# Designing a minibinder against a Vibrio RidA family protein

The target was a RidA family protein from Vibrio.

Target sequence: MEFINTACAKQPNGHYSQATLISNTLYISEQLPDTAASVEKKDMAKEVERQTRSVLNNTLALTQAAGGTLQSIALVRFYSTDVKYWPILDQTFADFMGEHKPARAVICVASIKQDFWVMAEAIAEITMPTAEESCDGYHLCG

Starting binder sequence: GLSLPDRFRVYRLEARLAGYREFRARTKRDLRKADSGEDREYYRKLLAAVEQDIAKVKEALAQYQ

In silico complex, binder last:
């Protein structure tokens, strides 16, 4: 089992890792937005977009820290505090992922830490090279 | 040449470096497109963080030269 850390995601404030890798499966801990909560919440749609994009950036950063790509993201579970946010979350997710369509859930919860509106956890598949491919790469064999 | 375990470690580090470089390029594009000071500050912080990760991976790779 490997413990994954990136400076791009919030450092854990507790007894957990940002992500764990076992075999080819990456388990990504809950990601909170790392934007400051807007003191001016006059544009709900923009704030939902910012928070959704931030949690997705953290998810991608952890996936790439493990050696994956955007296409490695297999499942994203979103948690949101209000069902009215879901259309904006949906559009932000589609824009972020482009042609990639991972599995997804969106779950309504009563509250999120620090009064954030969006949080996510995720699973990714990290493809490892074989020993023969590593030797044939020439960059690695001297 | 490197041992098989060390070849695998180097490959993993190179894959991570490529991932961080792609993330950096994506973040730079998002910074150029940002239309508020708040969004620009967010992307600048993210860019600084990925540079830290790149530096750490480069330092680790240097130990195999």
């Amino acid at each position: 089992m490997e413990f994954i850390n990136t400076a791009c995601a919030k450092q854990p404030n507790g007894h957990y890792s940002q992500a764990t890798l076992i075999s080819n499966t990456l388990y990504i801990s809950e990601q909170l937005p790392d934007t400051a909560a807007s003191v001016e919440k006059k544009d709900m749609a923009k704030e939902v977009e910012r928070q959704t994009r931030s949690v997705l950036n953290n998810t991608l950063a952890l996936t790439q820290a493990a050696g994956g790509t955007l296409q490695s993201i297999a499942l994203v579970r979103f948690y949101s505090t209000d069902v009215k946010y879901w259309p904006i979350l949906d559009q932000t997710f589609a824009d972020f992922m482009g042609e990639h369509k991972p599995a997804r859930a969106v779950i309504c919860v009563a509250s999120i830490k620090q009064d954030f509106w969006v949080m996510a956890e995720a699973i990714a598949e990290i493809t490892m090279p074989t020993a023969e491919e590593s030797c044939d790469g020439y960059h690695l064999c001297g | 040449g490197l041992s098989l375990p060390d070849r695998f470690r180097v490959y993993r580090l190179e894959a991570r470096l490529a991932g961080y470089r792609e993330f950096r390029a994506r973040t730079k594009r998002d910074l150029r497109k940002a239309d508020s000071g708040e969004d620009r500050e967010y992307y600048r912080k993210l860019l600084a963080a990925v540079e830290q990760d790149i530096a750490k991976v480069k330092e680790a790779l240097a130990q195999y030269q």

All structures and outcomes here were computed from models of the binding interface, and none was measured.

## The target-facing sides of the two helices

Round 1 tested Phe8Tyr in the binder's first helix. The predicted verdict was a gain. Phenylalanine had rested against target Met128, whereas tyrosine, with its added hydroxyl, only grazed it. The benefit may have arisen farther along the helix, where binder Arg16, Tyr20 and Phe23 found new contacts with target Ala66, Asn5 and Gln64, respectively, although other contacts disappeared. This design became the running best.

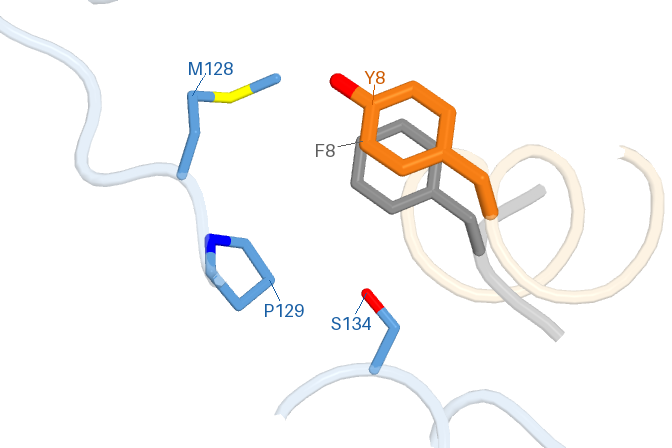
Phe8Tyr beside target Met128, Pro129 and Ser134, with the old side chain in gray, the new one in orange and target residues in blue. Dashes in these pictures mark polar contacts in a single prediction; the text follows the consensus of the predictions, so the two can differ.

In round 2, introducing Gln52Gly into the second helix left predicted binding about the same. Glutamine had only brushed target Ala7, and glycine made no lasting contact, so there was apparently little to lose. The substitution was not kept.

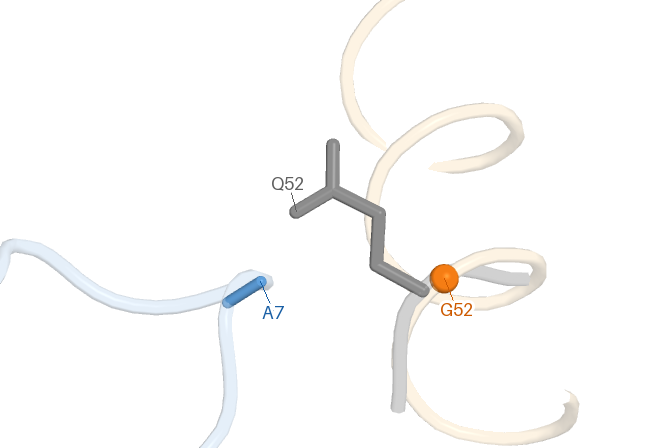
Gln52Gly near target Ala7.

The round 3 binder, with Arg26Phe in the first helix, was expected to bind far less avidly than the running best. Arginine had lain against target Leu60 and Phe96 and hydrogen-bonded to the latter's backbone. Phenylalanine touched both residues, but its ring could not donate that bond, which probably accounted for the loss.

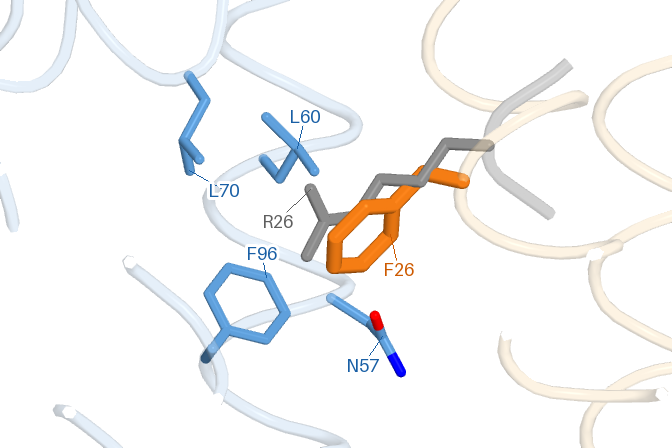
Arg26Phe among target Asn57, Leu60, Leu70 and Phe96.

Round 4 assessed Ala15Gln + Leu46Lys, one substitution in each helix, and the computed verdict was neutral. Alanine had scarcely reached target Gly67, while glutamine settled against it and hydrogen-bonded to the backbone of target Thr127. Lysine exchanged leucine's packing against target Cys8 and Asn57 for a salt bridge to target Asp34 and hydrogen bonds to target Asn58 and the Cys8 backbone. Losses at binder Tyr20 and Phe23 may have offset these additions. The running best was unchanged.

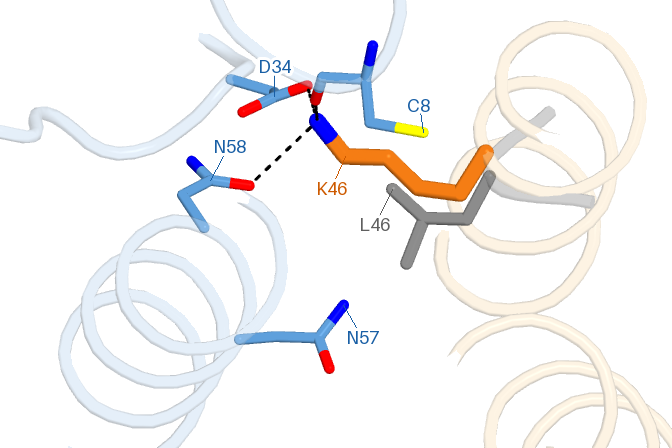
Leu46Lys with target Cys8, Asp34, Asn57 and Asn58.

When Tyr43Arg entered the second helix in round 5, modelled binding weakened sharply. Tyrosine had made only glancing contact with target Arg53 and Asn57, and arginine found no steady partner. On the other helix, binder Tyr20 lost its bond to target Asn5, and binder Phe23 lost contacts with target Leu60 and Gln64. The ring may have helped position the helices, or a positive charge may have been unwelcome near target Arg53.

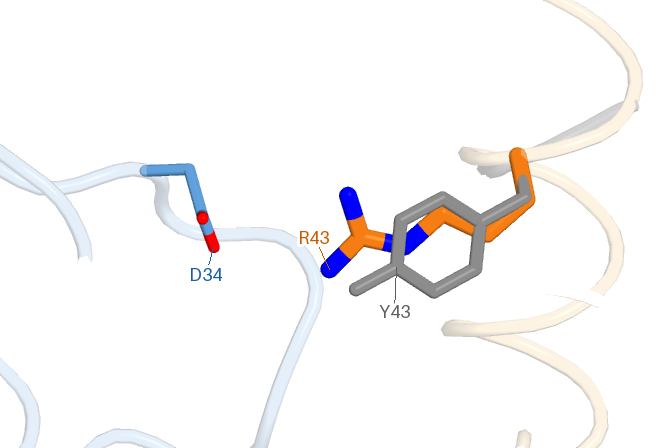
Tyr43Arg near target Asp34, with the old binder superimposed on the new pose.

## The first helix and the target's C-terminal stretch

With Tyr8Ile + Lys58Glu, the round 6 binder was predicted to bind less avidly than the running best. Isoleucine met target Ala131 in place of tyrosine's light touch on target Met128, while binder position 58, in the second helix, had no stable contact before or after. Binder Arg12 and Arg16 both lost their hold on target Ala66. The first helix may have sat less well, but neither substitution was tested alone.

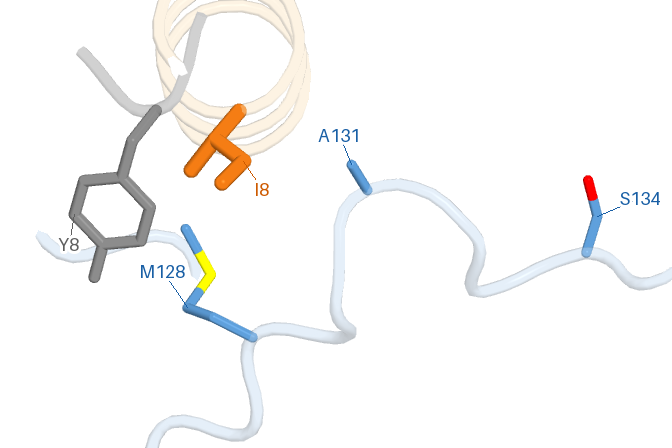
Tyr8Ile beside target Met128, Ala131 and Ser134.

Round 7 examined Leu4Pro + Ala15Gln and returned a predicted gain. Neither leucine nor proline steadily touched the target, though proline often suits the start of a helix, where this one sat. Glutamine again reached beyond alanine to lie against target Gly67 and bond to the Thr127 backbone, and binder Tyr8 gained contact with target Pro129. The same glutamine contacts had accompanied a tie in round 4, so the credit could not be assigned to them alone. Both substitutions were carried forward.

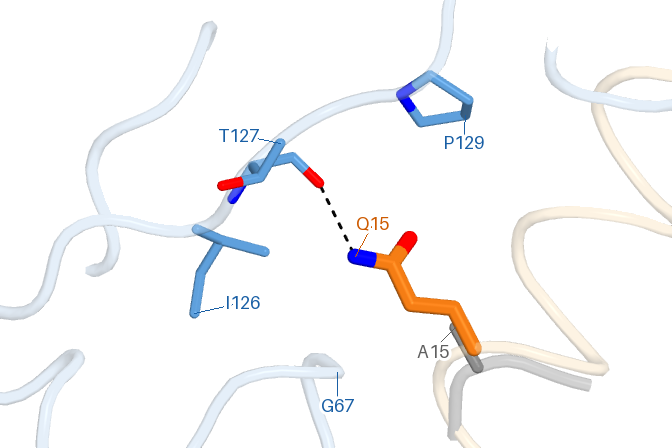
Ala15Gln with target Gly67, Ile126, Thr127 and Pro129.

Introducing Arg12Lys into the first helix in round 8 greatly weakened predicted binding. Lysine preserved the salt bridge to target Glu2 and the contact with target Met128, but lacked arginine's hydrogen bond to the backbone of target Ala66. The binder shifted, and its Gln15 lost the newly acquired contacts. Positive charge alone seemed insufficient, perhaps because arginine's broad guanidinium group could engage an acid and a backbone carbonyl together.

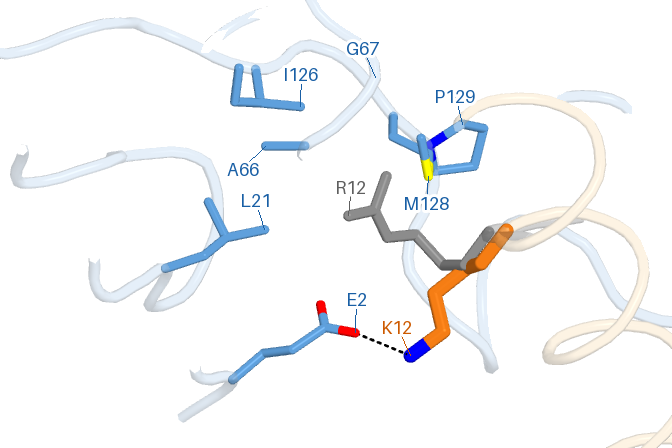
Arg12Lys amid target Glu2, Leu21, Ala66, Gly67, Ile126, Met128 and Pro129.

## Along the target's loops and neighboring helices

The round 9 binder, carrying Asp53Phe in the second helix, was expected to bind much less avidly than the running best. Aspartate had nestled against target Thr6 and Ala7, hydrogen-bonding to the threonine and to the alanine's backbone. The variant could not be placed reliably, so its contacts were unknown. A bulky ring unable to accept those bonds plausibly suited this loop poorly.

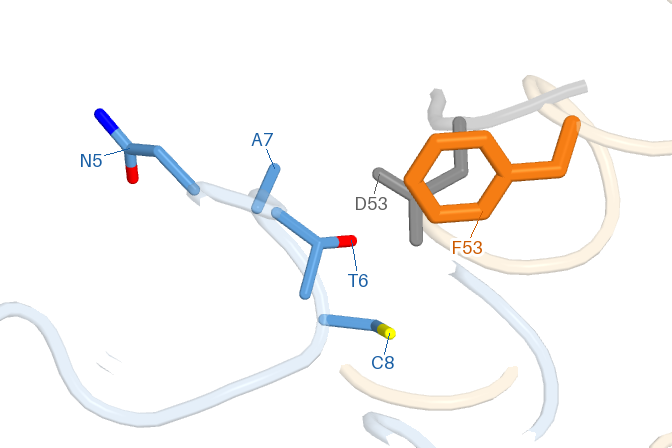
Asp53Phe beside target Asn5, Thr6, Ala7 and Cys8.

Round 10 retested Arg26Phe on the current running best. The computed verdict was a large loss. This time the ring kept only target Leu60, giving up both the packing and the backbone bond at target Phe96, which again pointed to a need for arginine's polar tip. Binder Asp39 also lost a salt bridge to target Arg53.

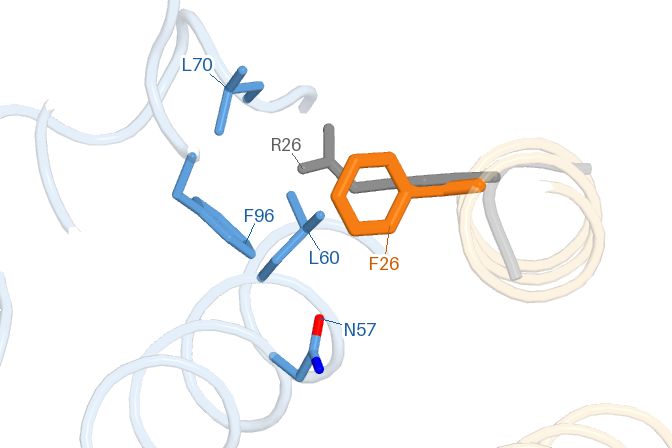
Arg26Phe with target Asn57, Leu60, Leu70 and Phe96.

When Tyr11Met + Leu46Lys + Asp53Glu were introduced in round 11, predicted binding improved. In the first helix, flexible methionine retained tyrosine's contact with target Pro129 and also reached target Glu133 and Ser134. Where leucine had touched target Asn57, lysine paired with target Asp34, hydrogen-bonded to target Asn58 and the Cys8 backbone, and lay along that cysteine. Glutamate lost aspartate's hydrogen bond to target Thr6 but kept the packing and the bond to the target's Ala7 backbone. All three joined the running best, with their individual contributions unresolved.

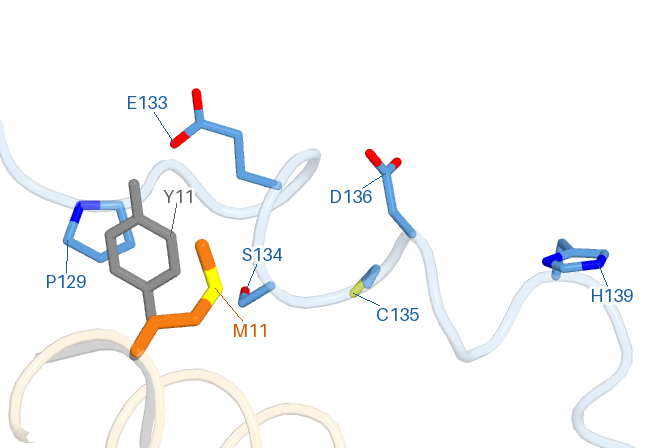
Tyr11Met with target Pro129, Glu133, Ser134, Cys135, Asp136 and His139.

## The contact face of the first helix

In round 12, the binder with Arg7Gln + Gly19Asp was predicted to bind far less avidly than the running best. Arginine had leaned on target Ser134, and glycine had sat just within reach of target Gln64 and Gly68. No dependable pose emerged for the variant. Aspartate may have crowded a close approach to the target, but removing the arginine could also have mattered.

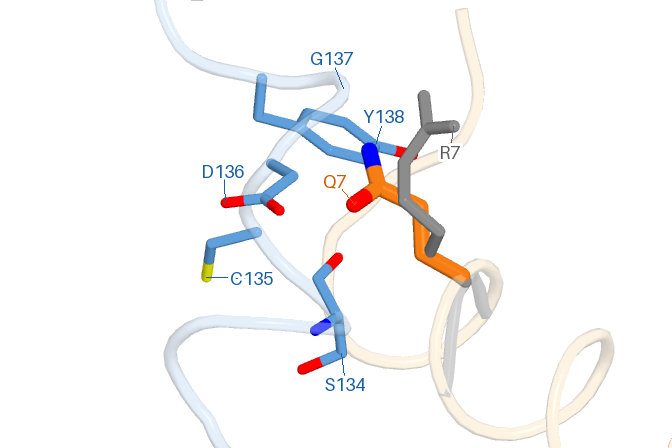
Arg7Gln near target Ser134, Cys135, Asp136, Gly137 and Tyr138, with the variant superimposed on the earlier design's pose.

Round 13 evaluated Gly1Ala + Arg12Asp + Phe23Trp, and the modelled verdict was a loss. At the binder's N terminus, alanine gave up glycine's faint contact with target Tyr138. Aspartate still touched target Met128 but lacked arginine's links to target Glu2, Ala66 and Pro129. Tryptophan covered phenylalanine's patch of target Cys8, Asn57, Ala61 and Gln64, adding Leu60 and hydrogen bonding to Asn57. Charge reversal near target Glu2 was a plausible cause, though the combination obscured each substitution's effect.

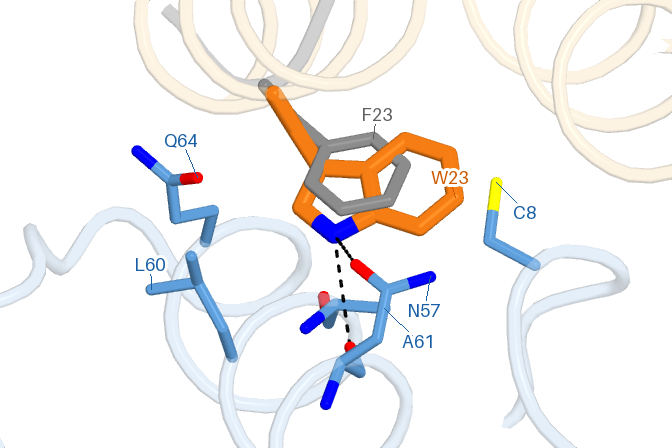
Phe23Trp among target Cys8, Asn57, Leu60, Ala61 and Gln64.

With Arg12Tyr + Gly19Gln introduced in round 14, computed binding fell steeply. The variant had no trustworthy placement from which to read contacts. Tyrosine could not reproduce arginine's salt bridge to target Glu2, and glutamine added bulk where glycine had skimmed target Gln64 and Gly68. Either could have been responsible.

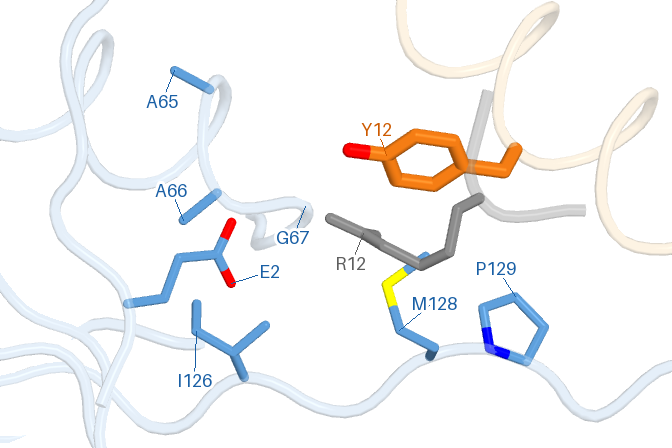
Arg12Tyr with target Glu2, Ala65, Ala66, Gly67, Ile126, Met128 and Pro129.

The round 15 binder, with Met11Lys, was expected to bind about as avidly as the running best. Lysine stayed against target Pro129 but lost methionine's contacts with target Glu133 and Ser134, and binder Arg7 also left that serine. Those outer contacts apparently mattered little, and lysine's long hydrocarbon stem may have sufficed beside the proline. Methionine was retained.

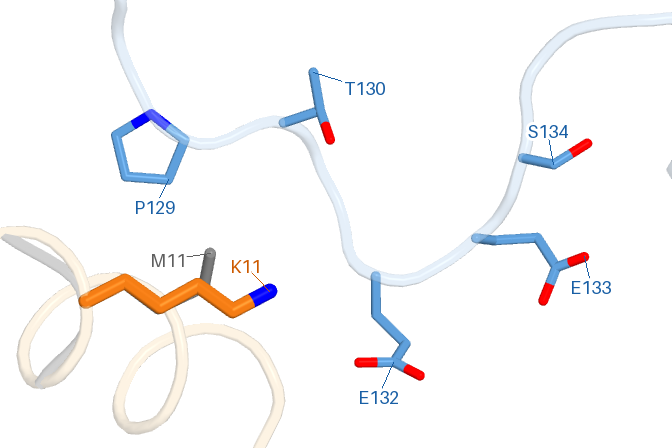
Met11Lys near target Pro129, Thr130, Glu132, Glu133 and Ser134.

## The two ends of the first helix

Round 16 tested Met11Phe + Arg26Phe, for a predicted loss. Binder Phe11 only brushed target Met128, abandoning methionine's contacts, while binder Phe26 kept target Leu60 but lost target Phe96. Binder Arg12 also came away from target Met128 and Pro129. The drop was smaller than with Arg26Phe alone, but the running best had since changed, so this did not establish any compensation by Met11Phe.

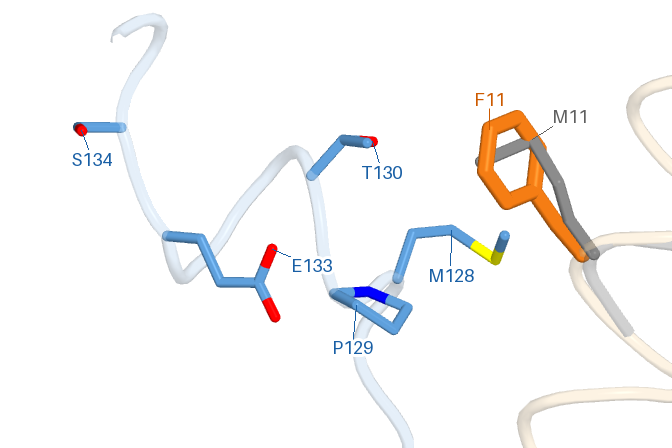
Met11Phe beside target Met128, Pro129, Thr130, Glu133 and Ser134.

When Arg26Tyr was introduced in round 17, predicted binding weakened. Tyrosine rested on target Leu60 but, despite its hydroxyl, reproduced neither of arginine's interactions with target Phe96. New hydrogen bonds from binder Tyr42 to target Asp34 and Ser54 apparently did not make up the difference.

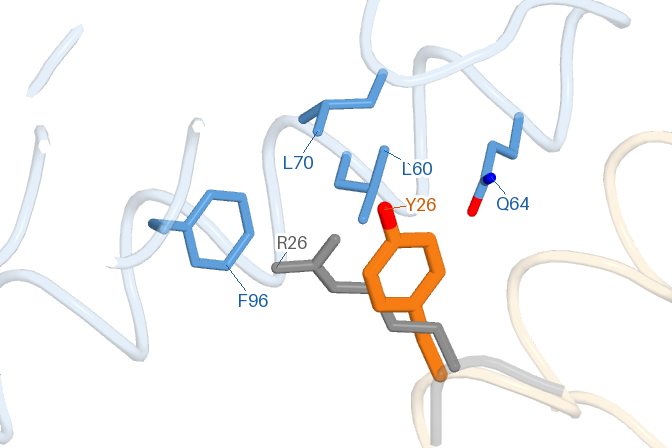
Arg26Tyr with target Leu60, Gln64, Leu70 and Phe96.

The round 18 binder, bearing Pro4Met + Arg26Ala, was expected to bind less avidly than the running best. Proline had by then come to lie against target Cys135 and Tyr138, of which methionine kept only the cysteine. The short alanine retained none of arginine's contacts. The result fitted the other replacements of binder Arg26, although both substitutions could have contributed.

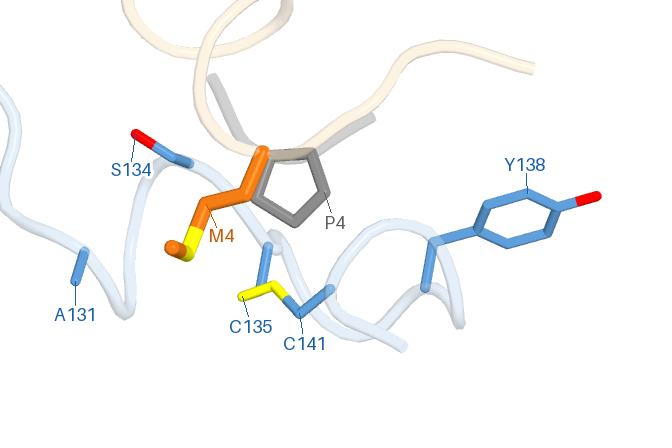
Pro4Met near target Ala131, Ser134, Cys135, Tyr138 and Cys141.

## The interface as a whole

The overall best was the round 11 design, carrying Leu4Pro + Phe8Tyr + Tyr11Met + Ala15Gln + Leu46Lys + Asp53Glu. It was predicted to bind far better than the starting binder, and its interface was modelled with confidence.

Final binder sequence: GLSPPDRYRVMRLEQRLAGYREFRARTKRDLRKADSGEDREYYRKKLAAVEQEIAKVKEALAQYQ

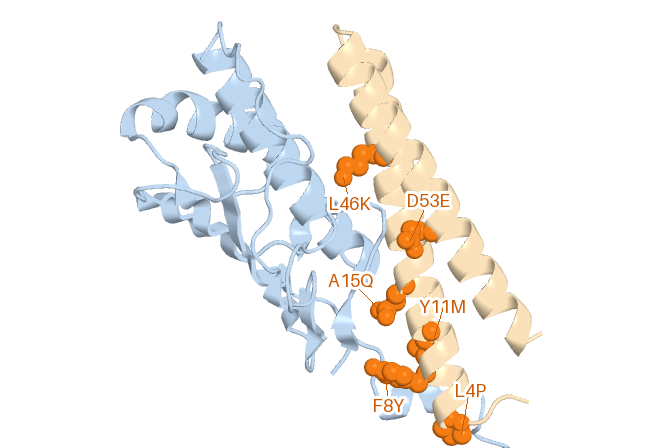
The final complex, with the target in pale blue, the binder in pale orange and side chains that differ from the start as orange spheres.

The predictions favored arginine at binder positions 12 and 26, where it combined packing with hydrogen bonds to the target backbone at Ala66 and Phe96, respectively. Binder Arg12 also paired with target Glu2. Between the arginines, the rings of binder Tyr20 and Phe23 covered the target around Cys8, Ala61 and Ala65. Toward the target's C-terminal stretch, the favored binder residues were Tyr8, beneficial alone, and Pro4 and Gln15, beneficial together, with a long, flexible methionine or lysine at position 11.

On the second helix, the favored design placed Tyr42 and Lys46 by target Asp34, and small nonpolar Ala49 and Val50 with an acidic residue 53 along the target's Thr6 to Cys8 loop. Binder Lys46 and Glu53 were supported only as part of a combination, and the Gln52 side chain appeared dispensable.

The predictions argued against replacing binder Arg12, even with lysine, against aromatic rings at binder positions 26 and 53, and against exchanging binder Tyr43 for arginine. They also favored leaving binder Gly19 small, more tentatively, because it was never changed alone.